# Minibinder variants against the methyltransferase TrmJ

The target is tRNA (cytidine/uridine-2'-O-)-methyltransferase TrmJ from Candidatus Cloacimonadota.

Target sequence: MAADLSRISIILVEPIYEGNVGAIARILNNFCFSDLRIVGSIPKKNDFYLAMHSKEILENAKLFDTLEDALVDLDRVIAFSRRKGKHKPVDLSPMQMASYVHDLPQFKIGLVFGRETYGLTNDEADLCPLRCHFSANPAFPSINLAQAVALACYEIRSLPQRVDEDMGRKMTDAVSKEELRKIHGYLYGVLQDINYFSERETTNWENFLRKVLVRMNPNKEMVYRLRQMFNRIHVLVTGKGKSYD

Starting minibinder sequence: DAALDNGLRIFADEEDRRYVRRIFRYQAEGDEERARREARKLMRRLLRRYGPYESRKYFLILLSSGADVVLPFIS

Backbone model:
Amino acid sequence: MAADLSRISIILVEPIYEGNVGAIARILNNFCFSDLRIVGSIPKKNDFYLAMHSKEILENAKLFDTLEDALVDLDRVIAFSRRKGKHKPVDLSPMQMASYVHDLPQFKIGLVFGRETYGLTNDEADLCPLRCHFSANPAFPSINLAQAVALACYEIRSLPQRVDEDMGRKMTDAVSKEELRKIHGYLYGVLQDINYFSERETTNWENFLRKVLVRMNPNKEMVYRLRQMFNRIHVLVTGKGKSYD
Amino acid sequence: DAALDNGLRIFADEEDRRYVRRIFRYQAEGDEERARREARKLMRRLLRRYGPYESRKYFLILLSSGADVVLPFIS
Repeated sequence: MAADLSRISIILVEPIYEGNVGAIARILNNFCFSDLRIVGSIPKKNDFYLAMHSKEILENAKLFDTLEDALVDLDRVIAFSRRKGKHKPVDLSPMQMASYVHDLPQFKIGLVFGRETYGLTNDEADLCPLRCHFSANPAFPSINLAQAVALACYEIRSLPQRVDEDMGRKMTDAVSKEELRKIHGYLYGVLQDINYFSERETTNWENFLRKVLVRMNPNKEMVYRLRQMFNRIHVLVTGKGKSYD
Repeated sequence: DAALDNGLRIFADEEDRRYVRRIFRYQAEGDEERARREARKLMRRLLRRYGPYESRKYFLILLSSGADVVLPFIS
């Protein structure tokens, strides 16, 4: 069953070359993706933006000053790398990325692509807890921005046909974005209260816990059990429980 | 020129690369019918080698590289 593709946002961070943006608009139109978001501005227009079927995508594209602003209404975010992530591990294969998207049919999901030249900054990457890379093989030694977007869209669109018996067609019981933020804050707060990590490690542990939770996609029972476990740890170490609210 | 280079980079087989060069050349000359014919031949070769899913990925890369003539073969 084809997913509702309007819930999937393609986010380009400061794209430099108008050729890539034009190609991406055409690709999104061809694959029935409709939410294009651009951090910064659309590069100077030229004749290739006049491709008949891509005009509406560009006219409806949403512009944002920062990546953080572009992500505010999205429930989950996956960043895409066009190069090997030698400093940051890859979390999802292309197939795993597509499965992840299809397993969360009621959620709005952002697919984030960095600049043609240097990708995402460290601060921008920290906003994206999950990472996907299209593996290079002899036929695909490196790919450009438009190609990366095309492959991501194709993986999402083609996955139901390849595994149509097992796709997550029913609503997930995963907790909302708000509940996820709440349990994240609680788990992090417990670790902080018991001095589990040093002040220098604060950002690292905060980001790790967020990554674990978005990969887990906990339901209410899992949230409750995690809360019970961490509250008990808090009691054992500090002598007191920790309020969840 | 840069578009052709991007399209060629994904093909290791030299005969496949010759088809890609012809596709881009005929498209640039405005000979859409010949470009489409070469694309059909290339797709047939890819289908024999890889099957439908992987073959369409190759054509998706050609499309994103500017070979608009290949669009009908992806749908």

All structures and binding effects here are computed, so experiments might show something different.

## 1. Arginine 56 to tyrosine

Changing arginine 56 to tyrosine, in binder helix 4, gives a mutant that ranks lower than the starting design. Arg56 lies against target Tyr154, whereas the mutant cannot be placed on the target with confidence. A rigid ring may fit here less well than a flexible chain, but there are no reliable new contacts to confirm this. The starting design remains the running best.

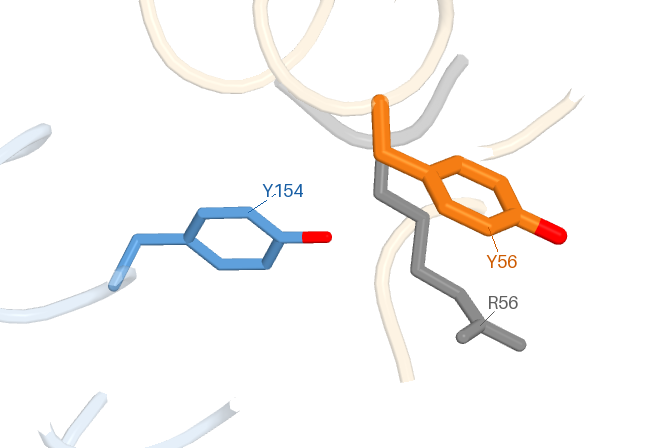
Arginine 56 to tyrosine, with the old side chain in gray, the new one in orange and target Tyr154 in blue. These views use one predicted model apiece and draw its polar contacts as dashes; the text counts only contacts that most of the models share.

## 2. Serine 64 to alanine

With serine 64 changed to alanine in helix 4, predicted affinity increases. Both side chains rest against target Gln147, so the contacts alone do not explain the gain. Alanine favors a helix and has no hydroxyl to bury, and either property could help. This mutant becomes the running best, and Ala64 is carried forward.

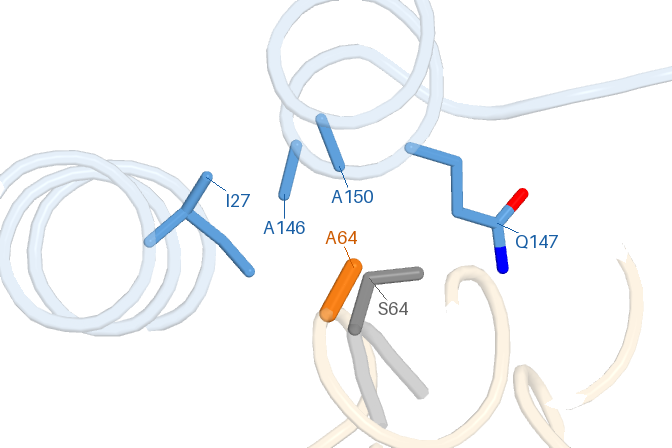
Serine 64 to alanine, shown with target Ile27, Ala146, Gln147 and Ala150.

## 3. Arginine 9 to histidine

The change of arginine 9 to histidine, in helix 1, leaves the ranking about level with the running best. Arg9 only grazes target Asn144. His9 forms a hydrogen bond to the backbone of target Ser142, while binder Leu60 loses contact with target Ala150. The gain and loss may offset each other, and the change is not kept.

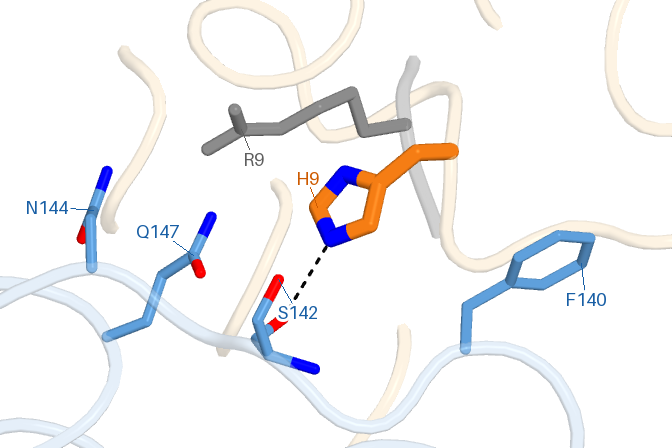
Arginine 9 to histidine, shown with target Phe140, Ser142, Asn144 and Gln147.

## 4. Aspartate 68 to tryptophan

When aspartate 68 is changed to tryptophan in helix 5, predicted affinity decreases. Asp68 forms a salt bridge with target Arg26, which a bulky, neutral indole cannot reproduce. Losing that charge pair is a plausible cause, although the mutant's position on the target is uncertain. Asp68 stays.

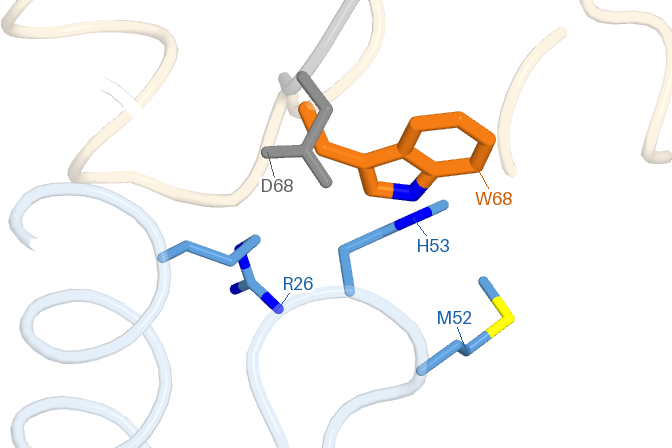
Aspartate 68 to tryptophan, shown with target Arg26, Met52 and His53.

## 5. Leucine 63 to tryptophan

The helix 4 mutant leucine 63 to tryptophan ranks about the same as the running best. Leu63 makes only glancing contact with target Arg26, Asn30 and Phe31. Trp63 settles against these residues and target Ile27, with a backbone hydrogen bond to Arg26. However, binder Ile74 loses its contact with Phe31, so the larger ring may simply trade one interaction for another. Leu63 is retained.

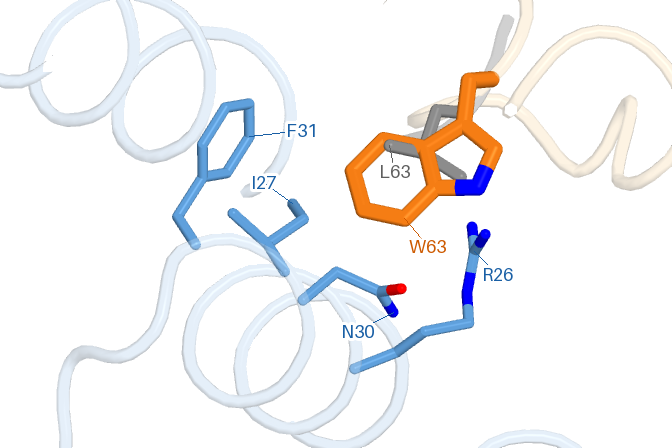
Leucine 63 to tryptophan, shown with target Arg26, Ile27, Asn30 and Phe31.

## 6. Glycine 66 to tryptophan

Changing glycine 66 to tryptophan, in the loop between helices 4 and 5, sharply decreases predicted affinity. Gly66 just brushes target Arg26, and the mutant yields no dependable model of the complex. Glycine takes little room and allows backbone angles that other residues disfavor, so tryptophan may crowd or distort the turn. The running best keeps Gly66.

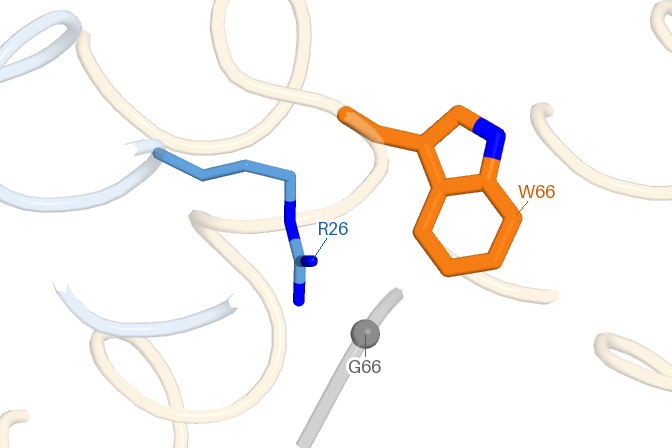
Glycine 66 to tryptophan near target Arg26, with the mutant laid onto the earlier design's pose.

## 7. Arginine 9 to lysine

After arginine 9 is changed to lysine in helix 1, predicted affinity is essentially unchanged. Lys9 keeps the positive charge and lies against target Phe140, where Arg9 only skims target Asn144. Binder Asp68 also gains packing against target Arg26. As with histidine, the new contacts bring no clear benefit, which suggests that this position contributes little. Arg9 stays.

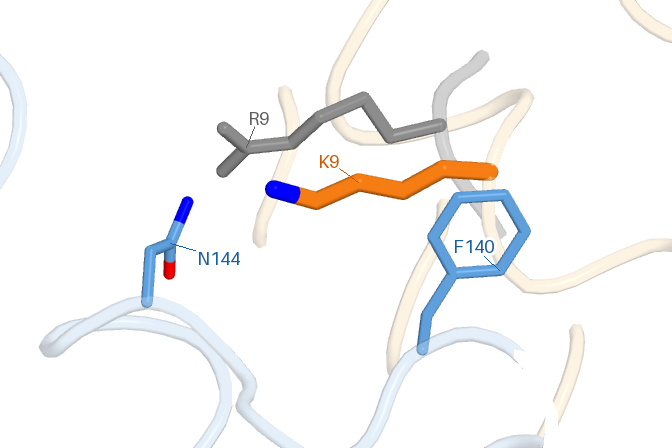
Arginine 9 to lysine, shown with target Phe140 and Asn144.

## 8. Isoleucine 74 to alanine

Isoleucine 74 to alanine, in helix 5, ranks lower than the running best. Ile74 sits against the aromatic target residues Phe31 and Tyr154. Alanine's methyl group is probably too short to cover that hydrophobic surface, though the mutant's modelled placement is too uncertain to show it. The change is dropped.

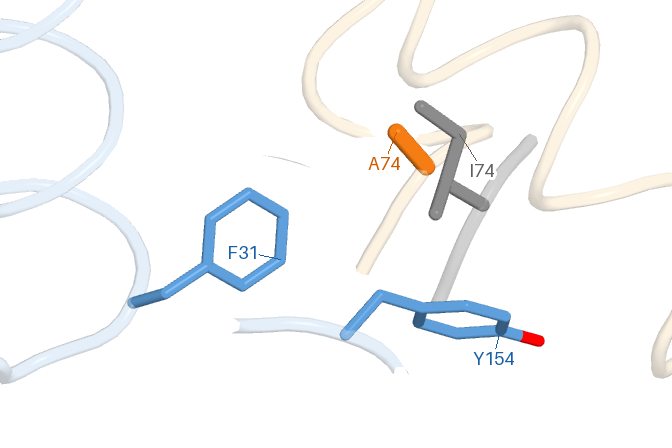
Isoleucine 74 to alanine, shown with target Phe31 and Tyr154.

## 9. Tyrosine 53 to glutamine

Changing tyrosine 53 to glutamine in helix 4 makes little difference to the ranking. Tyr53 contacts target Tyr154, Glu155 and Arg162 and forms a hydrogen bond to Glu155. Gln53 keeps only a faint contact with Tyr154, and binder Lys57 loses its packing against target Leu151. The lost interactions apparently matter less than the structure suggests. The running best is unchanged.

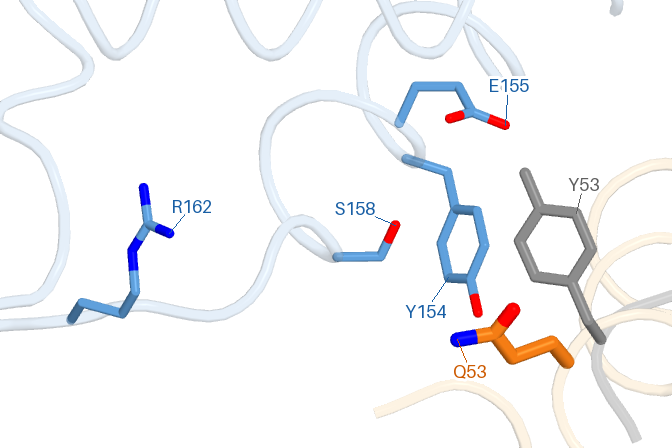
Tyrosine 53 to glutamine, shown with target Tyr154, Glu155, Ser158 and Arg162.

## 10. Asparagine 6 to threonine

With asparagine 6 changed to threonine in helix 1, predicted affinity holds roughly steady. Asn6 lightly touches target Asn144 and Gln147, and Thr6 just reaches Gln147. Exchanging small polar side chains at such a marginal contact probably alters little. Asn6 is kept.

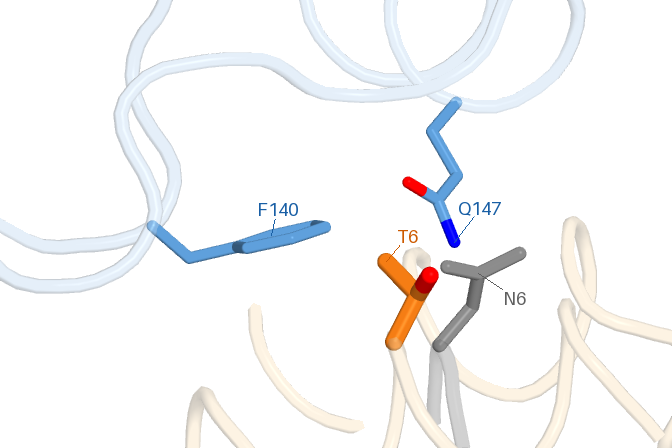
Asparagine 6 to threonine, shown with target Phe140 and Gln147 and with the old binder laid onto the new pose.

## 11. Leucine 60 to valine

The helix 4 mutant leucine 60 to valine ranks far higher than the running best. Leu60 nestles among target Phe31, Ala150, Leu151 and Tyr154. Val60 keeps the contacts with Ala150, Leu151 and Tyr154 but gives up Phe31.

A lost contact does not by itself explain so large a gain. One possibility is that leucine is slightly too long for this hydrophobic patch, and the shorter valine lets the helix seat better. This mutant becomes the running best, carrying both Val60 and Ala64 forward.

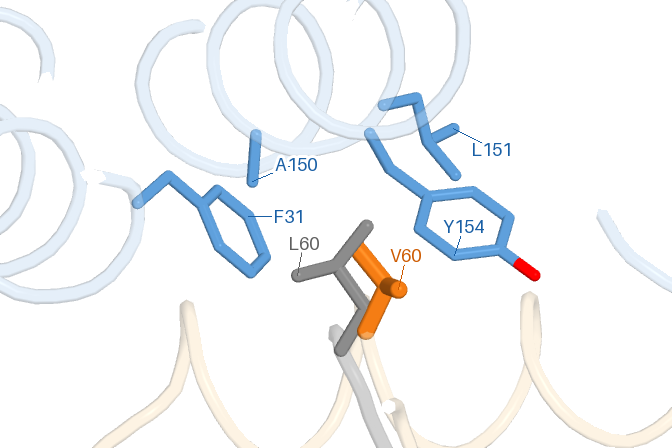
Leucine 60 to valine, shown with target Phe31, Ala150, Leu151 and Tyr154.

## 12. Alanine 64 to glutamate

When alanine 64 is changed to glutamate in helix 4, predicted affinity decreases steeply. In the running best, Ala64 fits against target Ile27 and Gln147. Glu64 also reaches target Ala146 and Ala150 and makes a backbone hydrogen bond to target Arg26, but binder Ser65 loses its hydrogen bond to Gln147. The longer side chain probably crowds a tight, largely nonpolar site, and burying a charge may add to the cost. Ala64 stays.

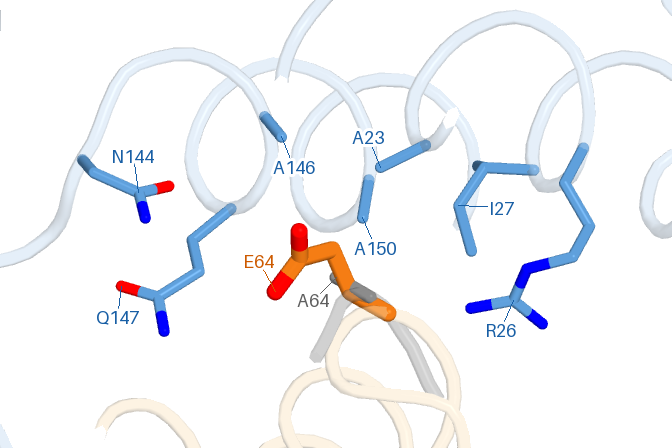
Alanine 64 to glutamate, shown with target Ala23, Arg26, Ile27, Asn144, Ala146, Gln147 and Ala150.

## 13. Leucine 63 to tyrosine

Leucine 63 to tyrosine, in helix 4, ranks lower. In the running best, Leu63 now rests against target Ile27 and Phe31 and makes a backbone hydrogen bond to target Arg26. Tyr63 keeps that bond and the Ile27 contact, and adds packing and hydrogen bonding with Arg26. It gives up Phe31, however, and binder Ile74 loses contact with target Tyr154.

The lost hydrophobic contacts may outweigh the polar gain. The tolerated tryptophan does cover Phe31, which fits this reading, although that mutant still has Leu60. Leu63 is retained.

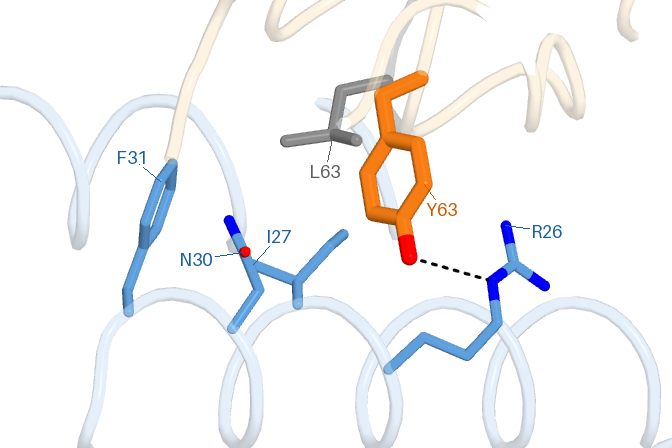
Leucine 63 to tyrosine, shown with target Arg26, Ile27, Asn30 and Phe31.

## 14. Tyrosine 53 to arginine

Changing tyrosine 53 to arginine in helix 4 leaves predicted affinity about where it is. Tyr53 lies along target Tyr154, Glu155 and Arg162, with a hydrogen bond to Glu155. Arg53 instead forms a salt bridge with Glu155, a hydrogen bond to target Ser158 and a contact with target Met95. Tyrosine, glutamine and arginine all fare similarly, suggesting a permissive position. The change is not carried forward.

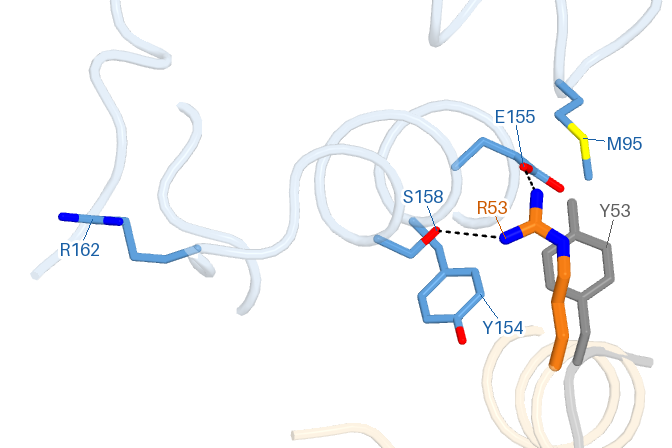
Tyrosine 53 to arginine, shown with target Met95, Tyr154, Glu155, Ser158 and Arg162.

## 15. Alanine 64 to leucine

With alanine 64 changed to leucine in helix 4, the mutant ranks far lower than the running best. Leu64 keeps alanine's contacts with target Ile27 and Gln147 and extends to target Ala23, Ala146 and Ala150. As with glutamate, binder Ser65 loses its hydrogen bond to Gln147. Since a nonpolar and a charged side chain both fare so poorly, size is the likely shared problem. Ala64 stays.

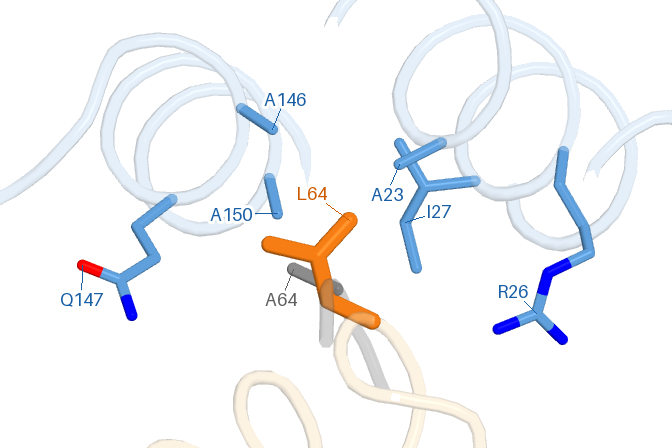
Alanine 64 to leucine, shown with target Ala23, Arg26, Ile27, Ala146, Gln147 and Ala150.

## The overall best

The best design is mutant 11, which combines serine 64 to alanine with leucine 60 to valine. It ranks far higher than the starting design, and its interface is predicted with confidence.

Final sequence: DAALDNGLRIFADEEDRRYVRRIFRYQAEGDEERARREARKLMRRLLRRYGPYESRKYFVILLASGADVVLPFIS

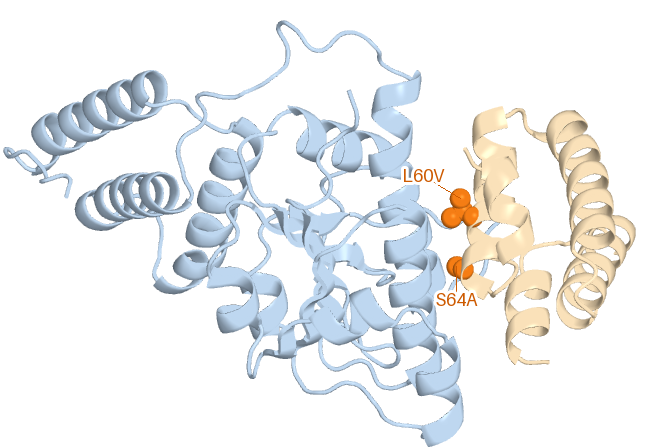
The whole final complex, with the target in pale blue, the binder in pale orange and the changed side chains, Val60 and Ala64, as orange spheres.

## What this target wants from a binder

In the predictions, binder helix 4 carries most of the interface, and compact nonpolar side chains are favored at positions 60 and 64. Valine at 60 suits the patch formed by target Ala150, Leu151 and Tyr154, and alanine at 64 suits the space beside target Ile27 and Gln147. At binder position 63, the predictions favor a hydrophobic residue such as leucine that covers target Phe31. Binder Ile61 meets target Phe140, Gln147 and Leu151, and binder Ser65 forms a hydrogen bond to Gln147, though neither position is varied here.

Around this core, the predictions favor keeping the binder's arginine at 56 against target Tyr154, glycine at 66 in the loop, aspartate at 68 opposite target Arg26, and a sizeable hydrophobic residue at 74 against target Phe31 and Tyr154. Each of these preferences rests on a single mutant with an uncertain structure. Binder positions 6, 9 and 53 tolerate the changes tried.

The predictions most strongly disfavor bulk at positions 64 and 66. They also disfavor tyrosine at 56 or 63, tryptophan at 68 and alanine at 74. Added contacts alone do not increase predicted affinity, and the favored binder has small, well-fitting side chains at the center of its interface.